The target is a type II toxin-antitoxin system RelE/ParE family toxin from the Parcubacteria group.

Target sequence: MDKIKKFLRKRTQKEKEILLGILGLLEKREFFGLQIKKLRGTSYYRVRHGRFRIIFWYNKNNDFEVEKIEYRKESTYKDL

Starting nanobody binder, numbered sequentially: QVQLVESGGALVQPGGSLRLSCAASGFSISDARLRWYRQAPGKEREWVAGMLEYGDYASYEDSVKGRFTISRDDARNTVYLQMNSLKPEDTAVYYCNVRKGGNYWGQGTQVTVSS

The two are predicted to dock like this:
Amino acid sequence: MDKIKKFLRKRTQKEKEILLGILGLLEKREFFGLQIKKLRGTSYYRVRHGRFRIIFWYNKNNDFEVEKIEYRKESTYKDL
Amino acid sequence: QVQLVESGGALVQPGGSLRLSCAASGFSISDARLRWYRQAPGKEREWVAGMLEYGDYASYEDSVKGRFTISRDDARNTVYLQMNSLKPEDTAVYYCNVRKGGNYWGQGTQVTVSS
């Protein structure tokens, strides 16, 4: 099954709703209030929300694509 | 063999309601990305509403939010757009778009809102 769907299935309902809401904003290209950064040297973008990071891009047909969603546990060091 | 057929477009008075249907054949809409677009004469096609393949979360263009509702019936293999409180500005050809492996378009259904 799609790894994005598997990741979302393991989230709480509240987390799932937040992440799906962000994905919807990215599809409709509504970026205001989102913490988006272009990943240097790639075609990917990263949006952050709390400990979640979503890696995404827009393909040659201008369709929104999710590359991965990850959860970063709280840490004493900063990692990319 | 793969086909999307929209229906339900009509001439309606301002304030009226319509439900558009998009029947898919040749593939299942389960786990598909679902979208509705519209195009008024002389204008670019614009996104209206969508549901991503990752869950039942609907997104809407601001001008239709609160008036339009996208939904799906996987058993009938059909996507819907419920349109309430219709305004003349909603006049357009409405297109269903479904993405699952490929990107599929219907032929469109005309909605006309006028007194």

All structures here are models, so every effect on binding is a prediction rather than a measurement.

Trial 1 makes two substitutions in the binder, p.Arg33Tyr and p.Leu52Lys. Arg33, in CDR1, hydrogen-bonds to the backbone of target Phe64, while Leu52, in CDR2, rests against target Leu23, Glu27 and Phe64. The pair is predicted to be severely damaging. No reliable binding arrangement emerges. Putting a charge against a largely hydrophobic patch could be costly, but the two effects cannot be separated.

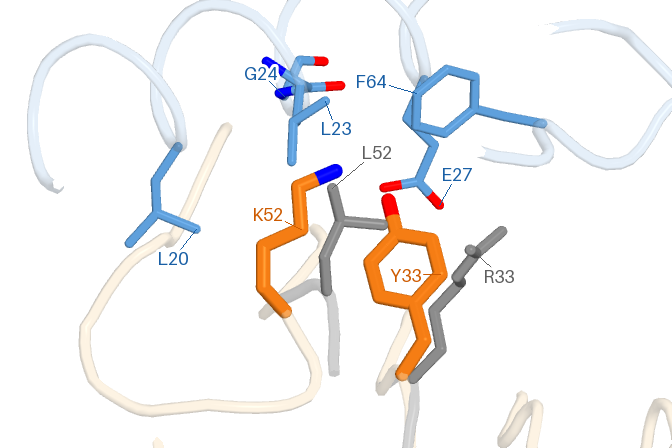
Binder p.Arg33Tyr and p.Leu52Lys overlaid on the earlier pose near target Leu23, Glu27 and Phe64, with old side chains gray, new ones orange and target residues blue. The close-ups each come from a single predicted structure, whose polar contacts are dashed; the text follows the consensus of the predictions, so the two can differ.

Trial 2 returns to the starting design for p.Arg99His in CDR3, where arginine forms salt bridges with target Asp63 and Glu65. The prediction is that this is very damaging. Histidine touches and hydrogen-bonds to Asp63 alone, and binder Glu53 ends up near the like charge of target Glu65. The shorter side chain probably cannot serve both acidic residues.

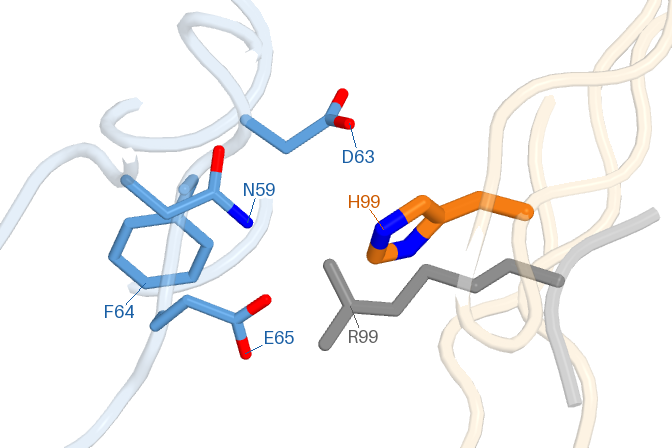
Binder p.Arg99His beside target Asp63 and Glu65.

Trial 3 introduces p.Gly55Phe in CDR2, where glycine only grazes target Leu20. This is predicted to be advantageous, and the variant becomes the best design so far. The ring lies against target Lys5, Leu8, Arg9, Lys16 and Leu20, and binder Trp47 gains a hydrogen bond to target Glu27. The likely benefit is covering surface that glycine leaves open, including the hydrocarbon stems of the basic residues.

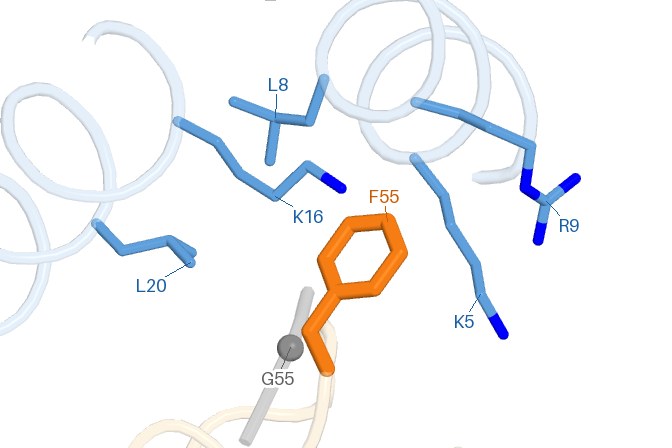
Binder p.Gly55Phe among target Lys5, Leu8, Arg9, Lys16 and Leu20.

Trial 4 adds p.Tyr57Thr to the Phe55 design. Tyr57, also in CDR2, lies over Leu20 and Gly21 of a target helix. Threonine is predicted to be highly damaging. It keeps Leu20 but loses Gly21, and binder Phe55 loses target Lys5 and Arg9. Glycine exposes a flat stretch of helix, which a broad ring probably covers better than a short branch.

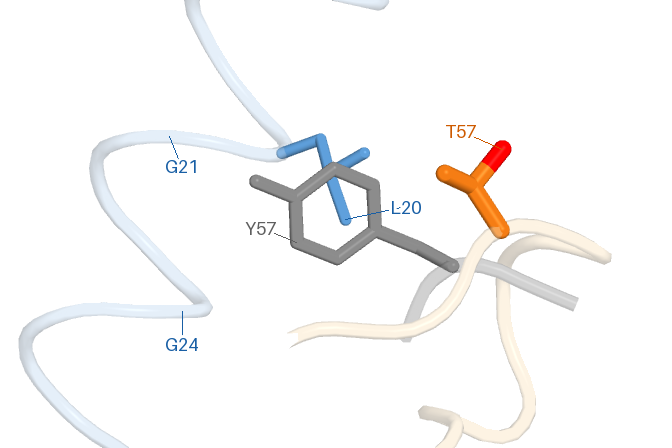
Binder p.Tyr57Thr near target Leu20, Gly21 and Gly24.

Trial 5 replaces the same ring over target Leu20 and Gly21 through p.Tyr57Val. A strongly damaging effect is predicted. The modeled complex is too uncertain to interpret, though the outcome suggests that a small hydrophobic group cannot stand in for tyrosine.

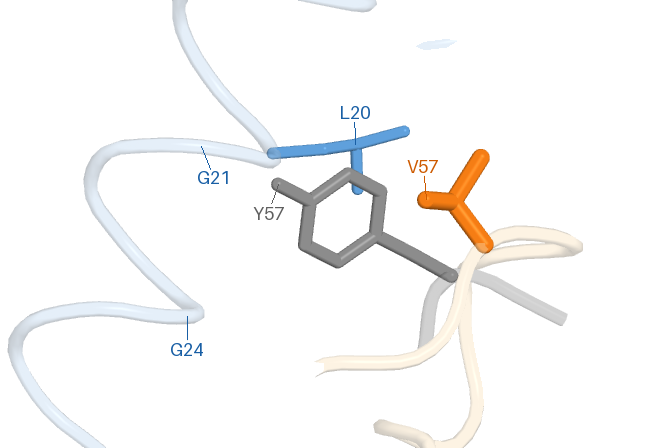
Binder p.Tyr57Val overlaid on the earlier pose beside target Leu20, Gly21 and Gly24.

In trial 6, p.Tyr57Arg puts a long, charged side chain where tyrosine meets target Leu20 and Gly21. It is predicted to be very damaging. Arginine retains only Leu20, while binder Arg33 and Trp47 lose polar contacts with target Glu27. Length apparently does not make up for the ring's shape.

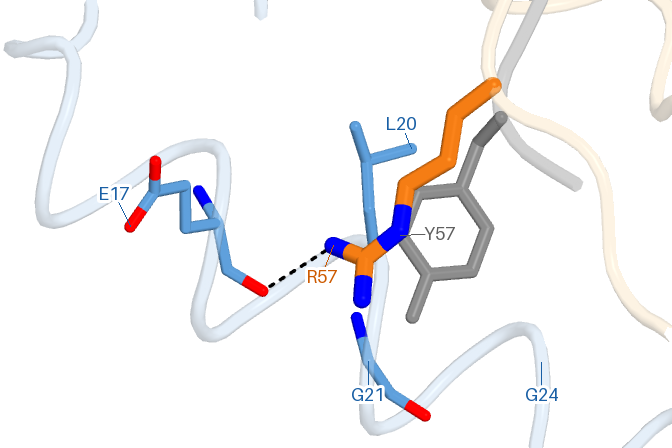
Binder p.Tyr57Arg with target Glu17, Leu20, Gly21 and Gly24.

Trial 7 combines p.Tyr54Val and p.Tyr57Gly. In CDR2, Tyr54 nestles against target Ile4, Lys5, Leu8 and Leu23, and Tyr57 covers target Leu20 and Gly21. Together they are predicted to be severely damaging. The binder finds no dependable placement, plausibly because removing both rings strips away much of its hydrophobic contact surface.

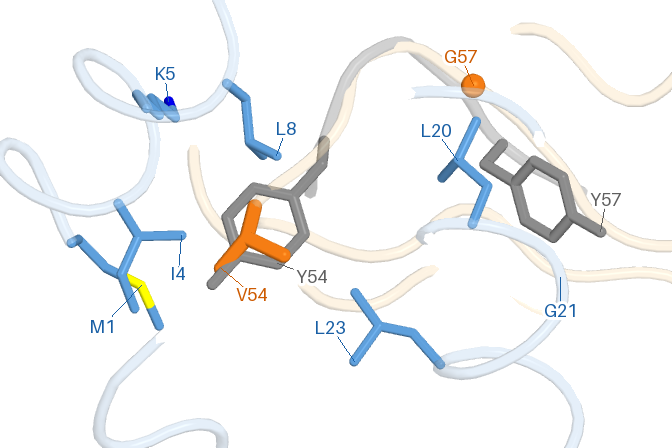
Binder p.Tyr54Val and p.Tyr57Gly near target Ile4, Leu8, Leu20 and Leu23.

Trial 8 tests p.Leu52Thr. In the best design so far, this leucine contacts target Leu23 and Phe64. The substitution is predicted to be highly damaging. Threonine loses both partners and merely brushes target Leu20, and binder Trp47 parts from target Glu27. A shorter, more polar side chain probably leaves this hydrophobic spot underfilled.

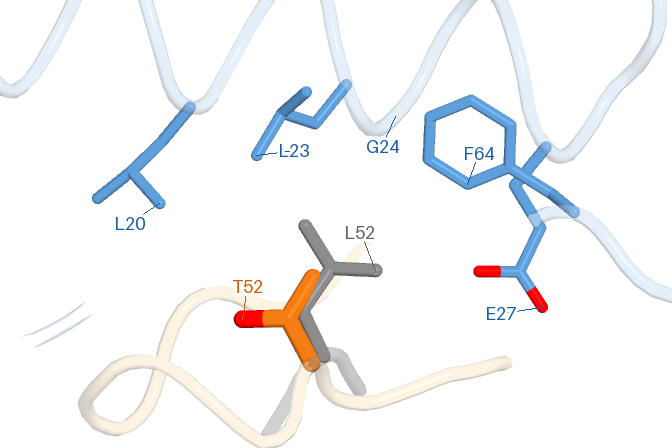
Binder p.Leu52Thr near target Leu20, Leu23, Glu27 and Phe64.

Trial 9, p.Phe55Tyr, adds a hydroxyl to the ring that touches target Lys5, Leu8, Arg9, Lys16 and Leu20. This is predicted to be tolerated, with essentially no change, and Phe55 stays. Tyrosine keeps Leu8, Lys16 and Leu20, which suggests that the contacts with Lys5 and Arg9 are dispensable here.

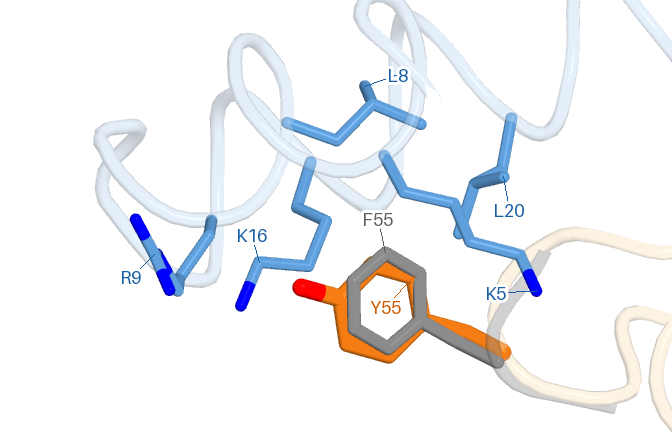
Binder p.Phe55Tyr among target Lys5, Leu8, Arg9, Lys16 and Leu20.

Trial 10 makes p.Tyr57Ile, exchanging the ring on target Leu20 and Gly21 for a branched hydrocarbon. The predicted effect is strongly damaging. There is no trustworthy model of the contacts, but as with valine, hydrophobicity alone seems insufficient.

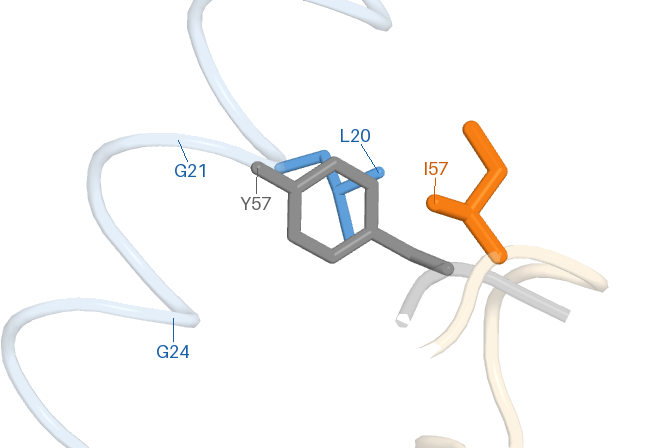
Binder p.Tyr57Ile beside target Leu20, Gly21 and Gly24.

Trial 11 pairs p.Phe55Ser with p.Arg99Asn. Phe55 spans the target surface from Lys5 and Leu8 to Lys16 and Leu20, and Arg99 bridges target Asp63 and Glu65. The combination is predicted to be damaging, though less so than the earlier setbacks. Serine touches only Leu20, and asparagine hydrogen-bonds only to Asp63. Both lose reach, and either could account for the decline.

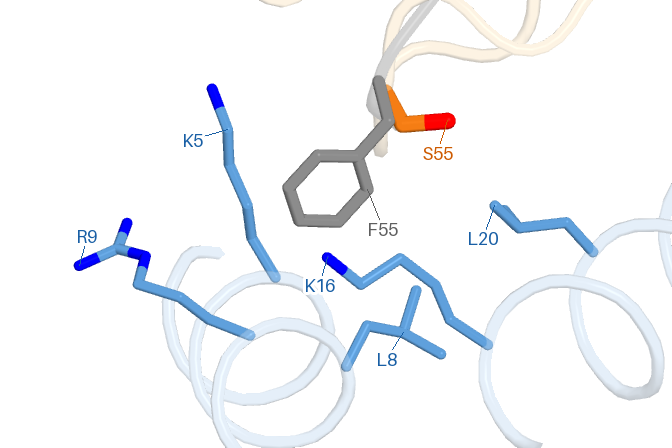
Binder p.Phe55Ser near target Leu8, Lys16 and Leu20.

Trial 12 brings together p.Arg35Gly and p.Leu52Thr. Arg35, in CDR1, forms salt bridges with target Glu27 and Asp63, and Leu52 sits against target Leu23 and Phe64. This variant is predicted to be severely damaging. Its placement on the target is unresolved. Since Thr52 fares very poorly by itself, the cost of losing Arg35 remains unknown.

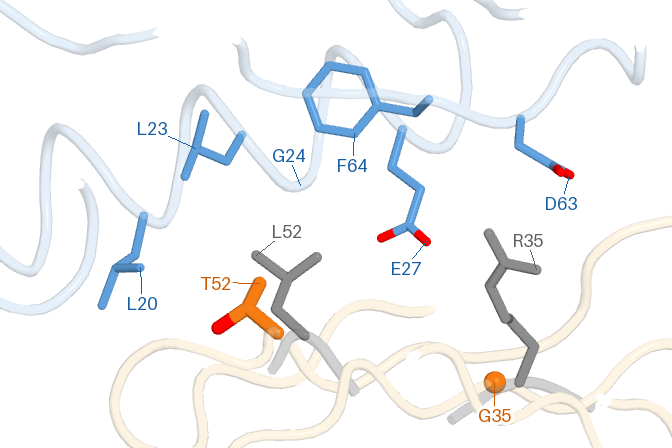
Binder p.Arg35Gly and p.Leu52Thr near target Leu23, Glu27, Asp63 and Phe64.

Trial 13 applies p.Tyr54His and p.Tyr57Asn. The first tyrosine touches target Ile4, Lys5, Leu8 and Leu23, and the second target Leu20 and Gly21. Prediction marks the pair as highly damaging. No convincing complex forms in the model. Smaller, more polar side chains likely suit these mostly nonpolar surfaces poorly, although the share due to His54 is unclear.

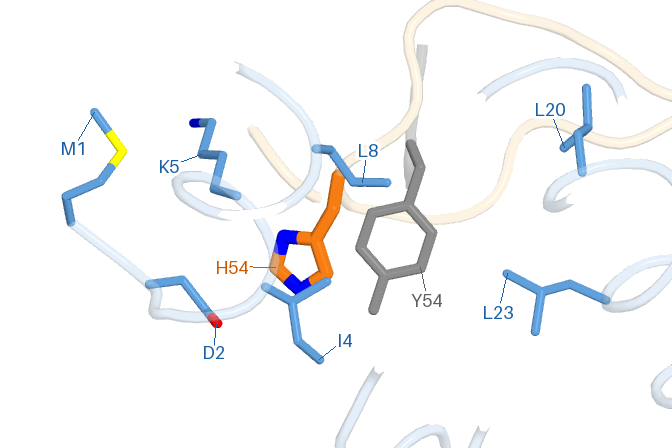
Binder p.Tyr54His near target Ile4, Lys5, Leu8 and Leu23.

Trial 14 combines p.Phe55Glu and p.Arg99Tyr. Phe55 contacts target Lys5, Leu8, Arg9, Lys16 and Leu20, while Arg99 pairs with target Asp63 and Glu65. The two together are predicted to be advantageous, giving a new best design so far. Glu55 lies along Lys16 and Leu20 and forms a salt bridge with Lys16. Tyr99 rests on Asp63 and Glu65 and hydrogen-bonds to target Asn59 and Glu65. Elsewhere, binder Tyr54 regains target Val66 and binder Tyr57 extends to target Gly24.

Neither substitution can be credited alone. Glutamate plausibly complements the basic surface, and tyrosine, unlike histidine or asparagine, still reaches Glu65. Reach may therefore matter more than positive charge at position 99.

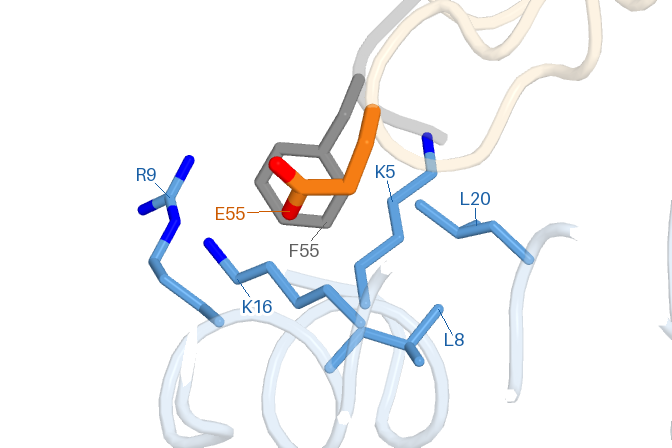
Binder p.Phe55Glu among target Lys5, Leu8, Arg9, Lys16 and Leu20.

Trial 15 adds p.Arg35Asn and p.Tyr57Phe to the design carrying Glu55 and Tyr99. Arg35 pairs with target Glu27 and Asp63, and Tyr57 now covers target Leu20, Gly21 and Gly24. The result is predicted to be very damaging. No credible binding arrangement is found. Losing two salt bridges is a plausible cause, but a role for the tyrosine hydroxyl cannot be excluded.

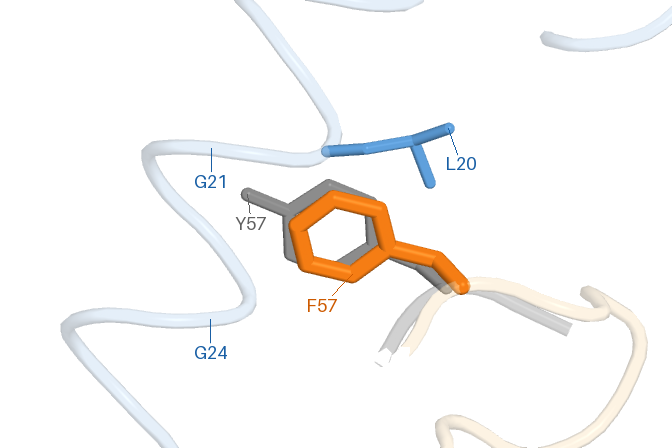
Binder p.Tyr57Phe overlaid on the earlier pose beside target Leu20, Gly21 and Gly24.

Trial 16 makes p.Leu52Phe, enlarging the residue that touches target Leu23, Glu27 and Phe64. This is predicted to be strongly damaging. Phenylalanine keeps all three partners and adds target Gly24, yet binder Arg33 loses its packing against Phe64 and binder Trp47 loses Glu27. The bulkier ring probably disturbs the fit of its neighbors.

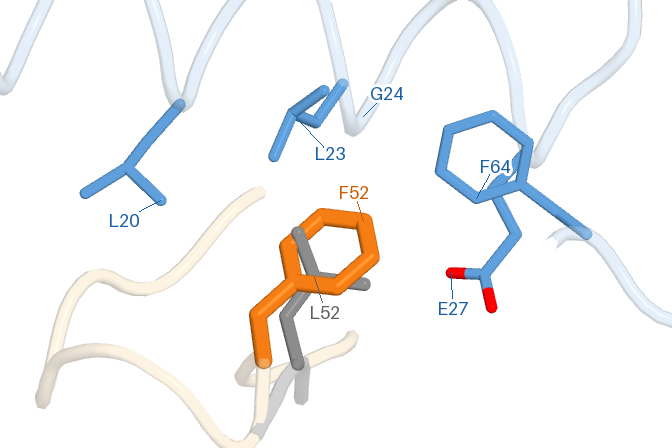
Binder p.Leu52Phe near target Leu23, Gly24, Glu27 and Phe64.

The best design overall comes from trial 14 and differs from the start by p.Gly55Glu and p.Arg99Tyr. It is predicted to be far better than the starting nanobody, and its interface is modeled with confidence.

Final sequence: QVQLVESGGALVQPGGSLRLSCAASGFSISDARLRWYRQAPGKEREWVAGMLEYEDYASYEDSVKGRFTISRDDARNTVYLQMNSLKPEDTAVYYCNVYKGGNYWGQGTQVTVSS

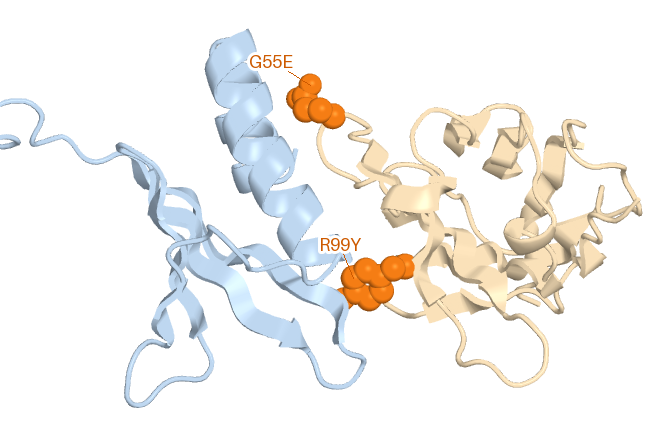
The final complex, with the target pale blue, the binder pale orange and side chains that differ from the start as orange spheres.

The predictions favor a binder whose CDR2 closely fits the target's hydrophobic surface. Position 52 prefers leucine against target Leu23 and Phe64, with both threonine and phenylalanine faring much worse. Position 57 prefers tyrosine over target Leu20, Gly21 and Gly24. Tyr54, against target Ile4, Leu8, Leu23 and Val66, looks worth keeping, although it is only ever changed alongside Tyr57. Position 55 is more accommodating and favors a side chain that reaches target Lys16 and Leu20, either an aromatic ring or, in company with Tyr99, glutamate.

Around this core, the models favor polar partners for the target's acidic residues: binder Arg35 for Glu27 and Asp63, though it is never tested alone, and tyrosine or arginine at position 99 to span Asp63 and Glu65. Binder Arg33 bonds to the backbone of target Phe64, and binder Asp31 and Asp62, never varied, pair with target Lys5 and Lys28. The predictions argue against shrinking or enlarging Leu52, replacing Tyr57 with a nonaromatic residue, and shortening position 99 until it no longer reaches target Glu65.